# Shaping a minibinder against an acetolactate synthase small subunit

The target is the probable acetolactate synthase small subunit of Methanothermobacter thermautotrophicus, or a domain of it: MIEMEPDTHIISALVEHKPGVLQRVAGLFTRRGFNIENITVGESETPGIARMTIIARGDDRVLEQITKQLNKLIDVIKVRDLEPAATVKRELCMVKVHAPSESERSEIIQYTNIFRGRIVDVSPDALTVEVTGDSEKIDAFLELLRNFGIKELARTGPTAMSRGSRTM

The starting design is a 71-residue minibinder: QVVEIPVDVIIFEENGKKILEVDYDGKKYKGYYAEKSGKVLSAFLDDDDNLVIVKIDKNGEAIAKIYPDDQ

Structure prediction before any mutation:
Amino acid sequence: MIEMEPDTHIISALVEHKPGVLQRVAGLFTRRGFNIENITVGESETPGIARMTIIARGDDRVLEQITKQLNKLIDVIKVRDLEPAATVKRELCMVKVHAPSESERSEIIQYTNIFRGRIVDVSPDALTVEVTGDSEKIDAFLELLRNFGIKELARTGPTAMSRGSRTM
Amino acid sequence: QVVEIPVDVIIFEENGKKILEVDYDGKKYKGYYAEKSGKVLSAFLDDDDNLVIVKIDKNGEAIAKIYPDDQ
Repeated sequence: MIEMEPDTHIISALVEHKPGVLQRVAGLFTRRGFNIENITVGESETPGIARMTIIARGDDRVLEQITKQLNKLIDVIKVRDLEPAATVKRELCMVKVHAPSESERSEIIQYTNIFRGRIVDVSPDALTVEVTGDSEKIDAFLELLRNFGIKELARTGPTAMSRGSRTM
Repeated sequence: QVVEIPVDVIIFEENGKKILEVDYDGKKYKGYYAEKSGKVLSAFLDDDDNLVIVKIDKNGEAIAKIYPDDQ
């Protein structure tokens, strides 16, 4: 049996990289009540232009409305709904885990190796671990680490682009 | 590419810890629960260095999600 996934959409937007743009995009989401799970923002390949990756929940009508409303903003240059099967989606996570004993540290290192992550800091009672991947991989890693106690967690949220040679 | 397949699992206790034993590709793999969250999952590397994450869905079925080494 195949588990039904909730409607989740990956929206990529190229925007002017200047003060106020993030506020205007966030204001739009708030005023319209869009269910936005995550937003990442960073430099694009073009100076002065940023790329936003927006993860939204809703049906096709909601997706269409998000896209149309984003395109109405003066600072938004281009908006594209990325098809999941044709998209590379990656996230970086850093997590600080309680690890006071050698036994606990050894277990955390084993999980880190299994998930192909990296230890990025060591202290007497904590390990800080970096892992990358899709959100489900990171979620599973964190669930296993909860047994030890998570002291701090920082996730970027996913960034995404189309597979292949096509550009936005 | 990441793929999902059904797998057979057994859940038991060993030394006060709950263990999820997964029958995968003709071999048995043991992993720990995520007990604090109440979720049942296990993770291991198979013989080809794929990361295999096994979860029990809401219908009680065990599904393995298989991540190649570049994922």

The site combines helical and loop surfaces. Binder strand residues Leu41, Ala43, Leu45, Leu51 and Ile53 cover a nonpolar patch formed by target Ile114, Phe115, Ala140 and Leu144. Charged target residues, including Arg116, Asp134, Lys137 and Glu143, lie alongside. Every residue discussed with a number above 71 belongs to the target.

All structures and effects on binding are computed rather than measured. Each mutant is made from, and compared with, the template, meaning the best design so far.

## 1. p.Leu45Arg

The p.Leu45Arg substitution leaves predicted binding about the same. Leucine on binder strand 6 rests against target Ile114, whereas arginine hydrogen-bonds to that residue's backbone and the binder shifts. Arginine also lies against the like-charged target Arg116, which may cancel any gain. The starting design remains the template.

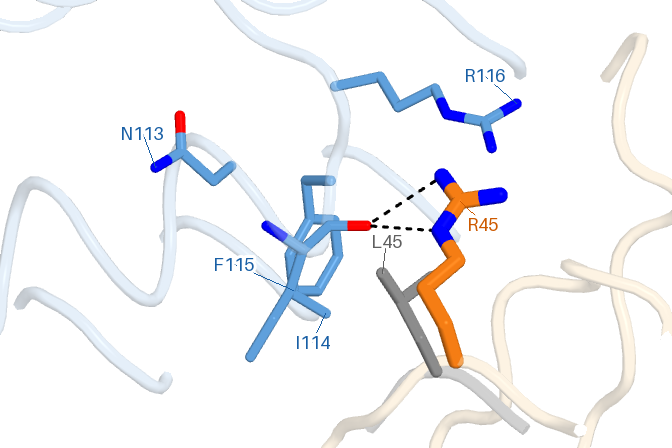
Close-up of p.Leu45Arg, with the old side chain gray, the new one orange and target Asn113, Ile114, Phe115 and Arg116 blue. Throughout, dashed lines are the polar contacts of just the one model drawn; the description keeps to bonds found in a majority of the models.

## 2. p.Tyr32Phe + p.Lys36Arg + p.Tyr67Phe

Together, these substitutions are predicted to improve binding, and the mutant becomes the template. Binder loop residue Tyr32 only grazes the target, but Phe32 settles against Tyr111, Ile114 and Leu144. On strand 5, Lys36 contacts target Asn147, while Arg36 also reaches Glu143 and Leu144, hydrogen-bonding to their backbones. On strand 8, Phe67 gives up tyrosine's hydrogen bonds but lies against target Asp134, Glu136 and Lys137. Better nonpolar packing is a plausible cause, though this mutant alone cannot apportion credit.

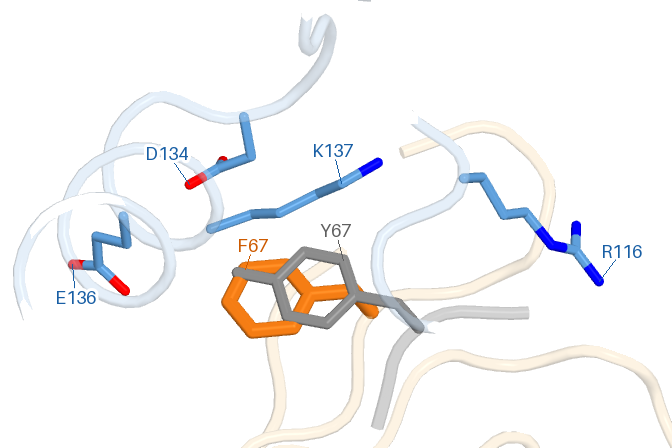
The p.Tyr67Phe substitution beside target Arg116, Asp134, Glu136 and Lys137.

## 3. p.Phe32Tyr

Restoring tyrosine with p.Phe32Tyr is predicted to impair binding severely. The ring leaves target Tyr111, Ile114 and Leu144 for Gln110, and the binder repositions. The only chemical difference is a hydroxyl, probably costly to bury in this nonpolar patch. This reversal suggests that Phe32 matters to the previous gain, and it stays.

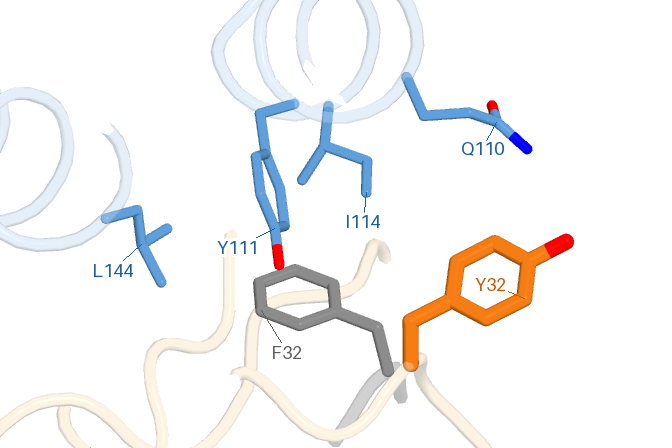
The p.Phe32Tyr substitution with target Gln110, Tyr111, Ile114 and Leu144.

## 4. p.Ala43Tyr + p.Phe67Glu + p.Asp69Tyr

This combination underperforms badly in silico and is dropped. In the template, binder Ala43 touches target Phe115, Phe67 lies against Asp134 and Glu136, and Asp69 forms a salt bridge with Arg116. The mutant cannot be placed reliably, so crowding at position 43, repulsion at 67 and a lost charge pair at 69 are only possibilities.

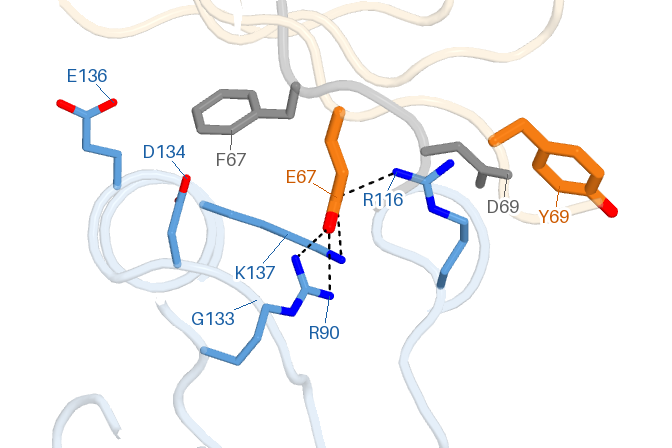
The p.Phe67Glu + p.Asp69Tyr substitutions near target Arg90, Arg116, Asp134, Glu136 and Lys137.

## 5. p.Glu14Asp

Predicted binding is essentially unchanged by p.Glu14Asp, so the template stands. Neither acid at this strand 2 position contacts the target consistently. Hydrogen bonds appear elsewhere, such as between binder Ser37 and target Arg146, without evident benefit.

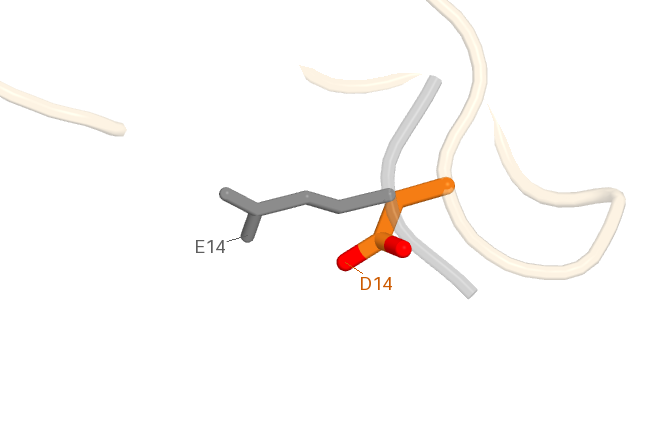
The p.Glu14Asp substitution, with no target residue close enough to draw.

## 6. p.Ala34Met

The p.Ala34Met mutant is predicted to bind far worse. Alanine on strand 5 only brushes target Tyr111 and Leu144, while methionine presses against them and Asn147. Meanwhile, binder Arg36 loses its hydrogen bonds to the backbones of target Glu143 and Leu144 and approaches the positive Arg146. The added bulk seems to disturb its neighbours, and alanine is retained.

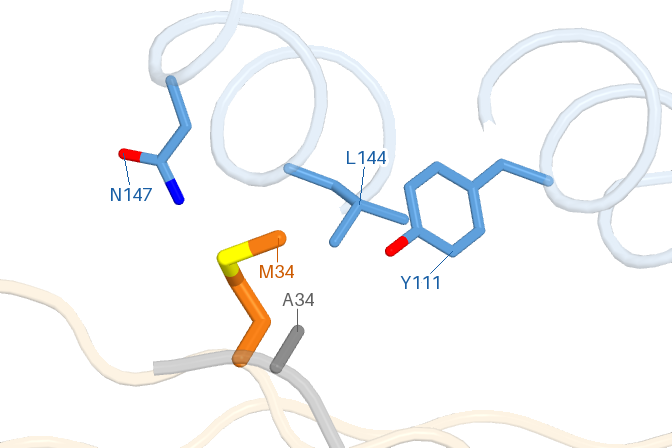
The p.Ala34Met substitution facing target Tyr111, Leu144 and Asn147.

## 7. p.Leu45Asp

With p.Leu45Asp, the design underperforms in silico. Binder Leu45 touches target Arg116 in this template, and aspartate turns that contact into a salt bridge. However, binder Arg36 leaves target Glu143 for Glu104 and Glu107, so the local attraction may come at the expense of the wider fit. Leucine stays.

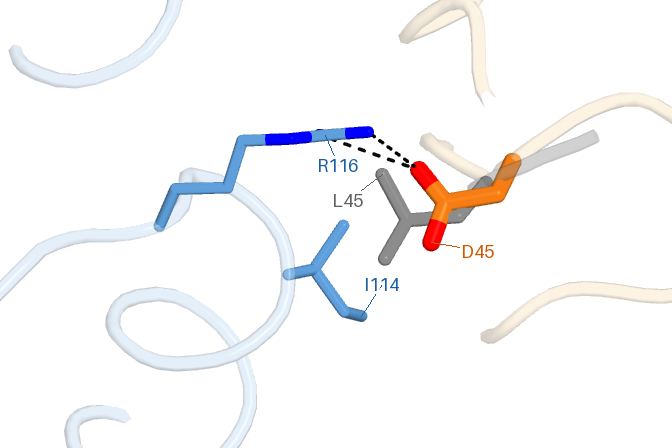
The p.Leu45Asp substitution beside target Ile114 and Arg116.

## 8. p.Phe32Met + p.Leu51Val + p.Asp70Glu

These substitutions are predicted to impair binding greatly, and none is kept. Binder Met32 lacks phenylalanine's contact with target Ile114. On strand 7, Val51 touches target Arg116 instead of leucine's partners Ile114, Phe115 and Lys137. Loop residue Glu70 makes salt bridges with target Arg90 and Lys137, where aspartate is scarcely engaged. Lost nonpolar packing may outweigh these charge pairs, but the effects cannot be separated.

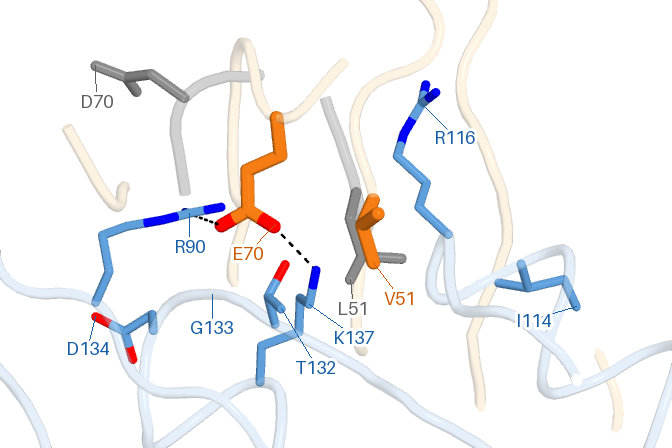
The p.Leu51Val + p.Asp70Glu substitutions near target Arg90, Ile114, Arg116, Asp134 and Lys137.

## 9. p.Val2Ser

In silico, p.Val2Ser performs much like the template and is not adopted. Valine and serine in this terminal loop both merely skim target Glu136, which probably explains the indifference. Elsewhere, binder Asp69 loses its salt bridge as Asp70 pairs with target Lys137.

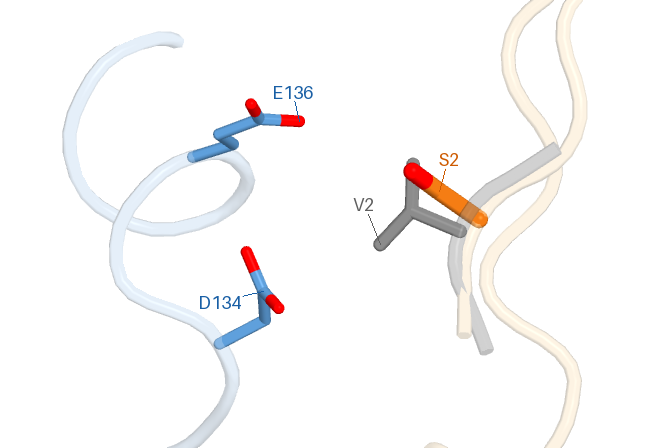
The p.Val2Ser substitution near target Asp134 and Glu136.

## 10. p.Arg36Leu

The p.Arg36Leu mutant outperforms the template in silico and replaces it. Arginine contacts target Glu143, Leu144 and Asn147, whereas leucine simply rests against Glu143, so local contacts do not explain the gain. It may arise in the binder's tail, where Asp69 trades target Arg116 for a salt bridge with Arg163 and a backbone hydrogen bond to Arg90. The backbone of binder Asp70 now bonds to Arg116.

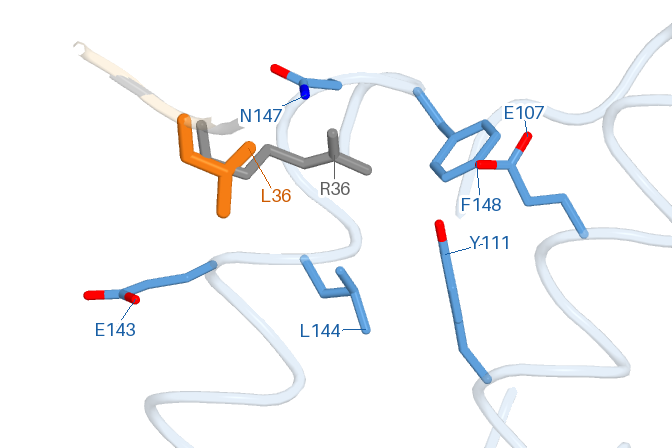
The p.Arg36Leu substitution among target Tyr111, Glu143, Leu144 and Asn147.

## 11. p.Phe44Ile

Binding is predicted to be far worse with p.Phe44Ile, which is discarded. Phenylalanine on strand 6 hardly reaches target Ile114, and isoleucine makes no lasting contact, so direct packing explains little. The tail contacts gained in mutant 10 disappear, suggesting that the ring may support the binder's own shape.

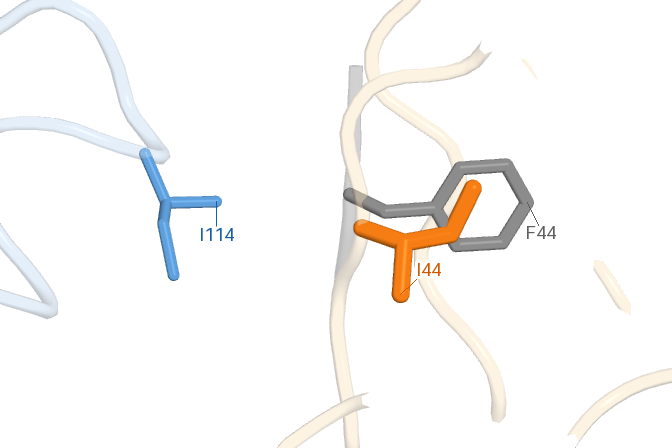
The p.Phe44Ile substitution near target Ile114.

## 12. p.Gly31Asn + p.Phe32Tyr + p.Ala34Val

This mutant is predicted to bind much worse and is set aside. In the template, Gly31 on strand 4 has no steady partner, while Phe32 and, faintly, Ala34 meet target Tyr111 and Leu144. No dependable arrangement emerges for the mutant. Tyr32 is a suspect, given mutant 3, but added bulk at the other positions could contribute.

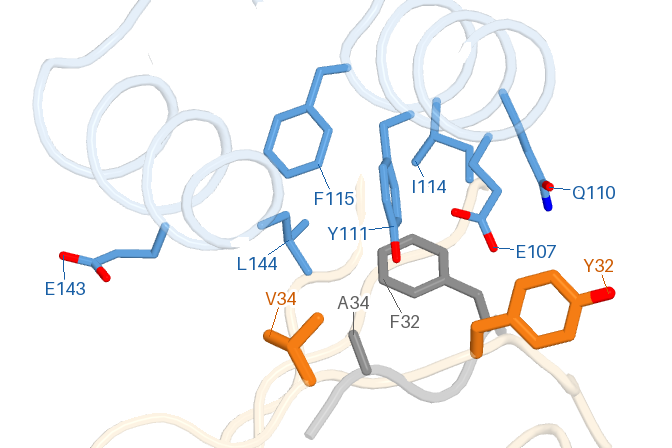
The p.Phe32Tyr + p.Ala34Val substitutions with target Tyr111, Ile114, Phe115 and Leu144.

## 13. p.Phe32Ser

The p.Phe32Ser substitution is predicted to impair binding sharply, and the binder's placement becomes uncertain. Small, polar serine presumably cannot replace the ring's packing against target Tyr111, Ile114 and Leu144. The template keeps phenylalanine.

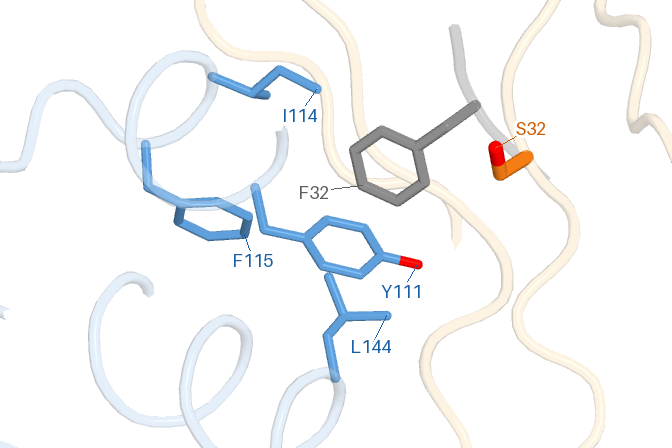
The p.Phe32Ser substitution with target Tyr111, Ile114, Phe115 and Leu144.

## 14. p.Lys55Ile

In silico, p.Lys55Ile underperforms by a wide margin. Lysine on strand 7 forms a salt bridge with target Glu143, while uncharged isoleucine finds no steady partner. Binder Lys39 pairs with Glu143 instead, but the tail contacts from mutant 10 are lost. The original bridge may help orient the binder, and Lys55 remains.

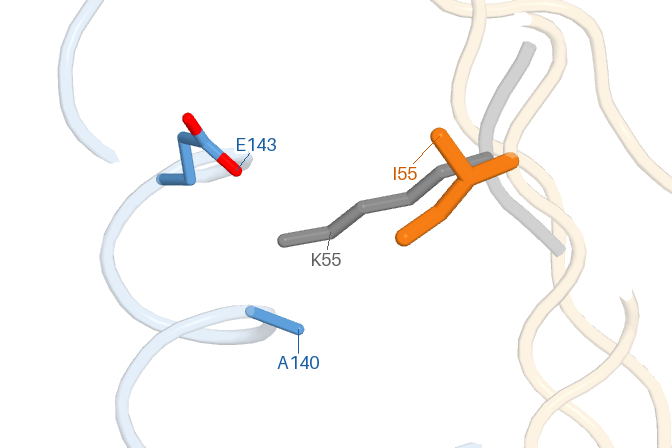
The p.Lys55Ile substitution beside target Ala140 and Glu143.

## 15. p.Leu36Lys + p.Lys55Ser + p.Phe67Tyr

Far worse binding is predicted for this combination, leaving the template unchanged. Binder Lys36 touches target Asn147 rather than Glu143, and Ser55 loses the salt bridge to Glu143. Tyr67 regains hydrogen bonds to target Arg116, Asp134 and Lys137 but leaves Glu136. Binder Phe32 and Leu41 also slip off target Leu144. The missing bridge echoes mutant 14, although no substitution is isolated here.

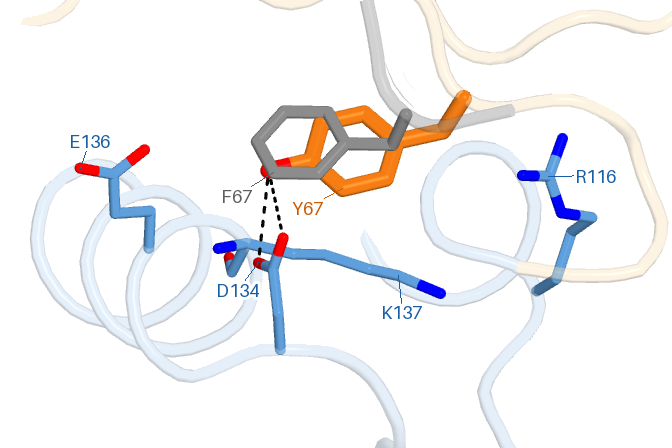
The p.Phe67Tyr substitution beside target Arg116, Asp134, Glu136 and Lys137.

## 16. p.Lys18Arg + p.Phe32Tyr + p.Leu36Arg

This mutant heavily underperforms in silico and is not carried forward. Its contacts are unknown because it cannot be positioned with confidence. Binder Lys18, on strand 3, has no regular target contact in the template. The other substitutions remove Phe32 from the nonpolar patch and Leu36 from target Glu143, which mutants 3 and 10 suggest is unfavorable.

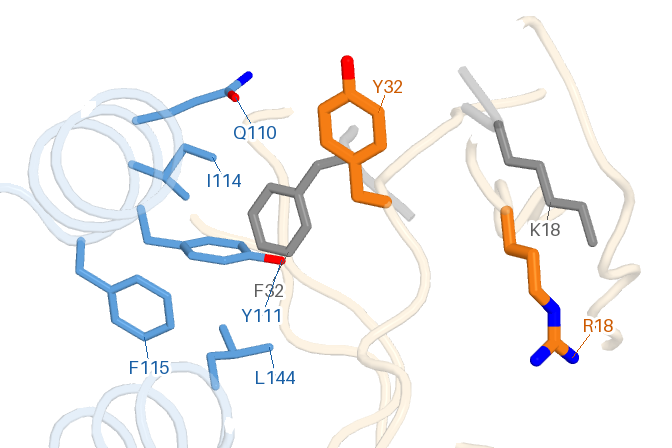
The p.Lys18Arg + p.Phe32Tyr substitutions with target Gln110, Tyr111, Ile114, Phe115 and Leu144.

## 17. p.Leu41Met

The p.Leu41Met substitution is predicted to improve binding slightly and is kept. Leucine on strand 6 touches target Leu144, while methionine also reaches Ala140 and Glu143. Its longer, flexible side chain probably follows the helix surface more closely.

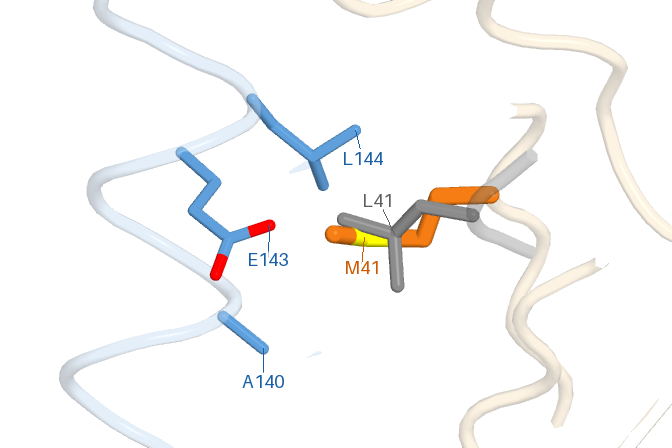
The p.Leu41Met substitution against target Ala140, Glu143 and Leu144.

## What the predictions favor

The best design, predicted to bind far better than the start, carries p.Tyr32Phe + p.Lys36Leu + p.Leu41Met + p.Tyr67Phe: QVVEIPVDVIIFEENGKKILEVDYDGKKYKGFYAELSGKVMSAFLDDDDNLVIVKIDKNGEAIAKIFPDDQ

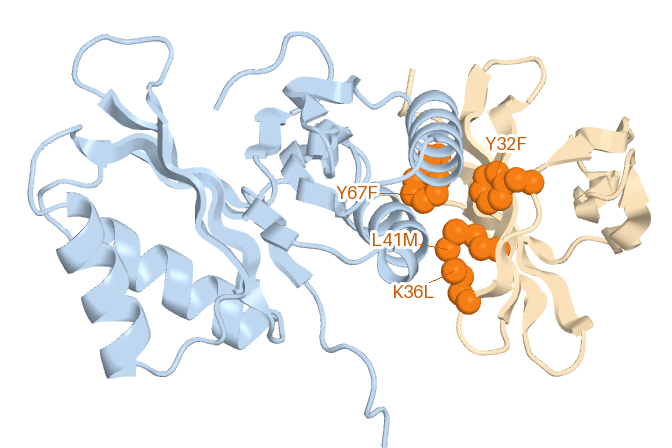
The whole final complex, with the target pale blue, the binder pale orange and side chains that differ from the start as orange spheres.

The predictions favor a nonpolar centre in this confidently modelled interface. Binder Phe32 covers target Tyr111, Ile114 and Leu144, while Ala43, Leu51 and Ile53 meet target Phe115. Leucine at 36 and, marginally, methionine at 41 suit the helix bearing target Glu143 and Leu144. Phe67 fits too, although it is never tested alone.

Around that centre, they favor complementary charges. Binder Lys55 pairs with target Glu143 and Lys65 with Glu136, while the acidic Asp69 and Asp70 engage target Arg90, Arg116, Lys137 and Arg163.

The predictions argue against hydroxyl-bearing side chains at 32, extra bulk at 34, aspartate at 45, and giving up Phe44 or Lys55. They also discourage adding a salt bridge at the cost of the surrounding packing.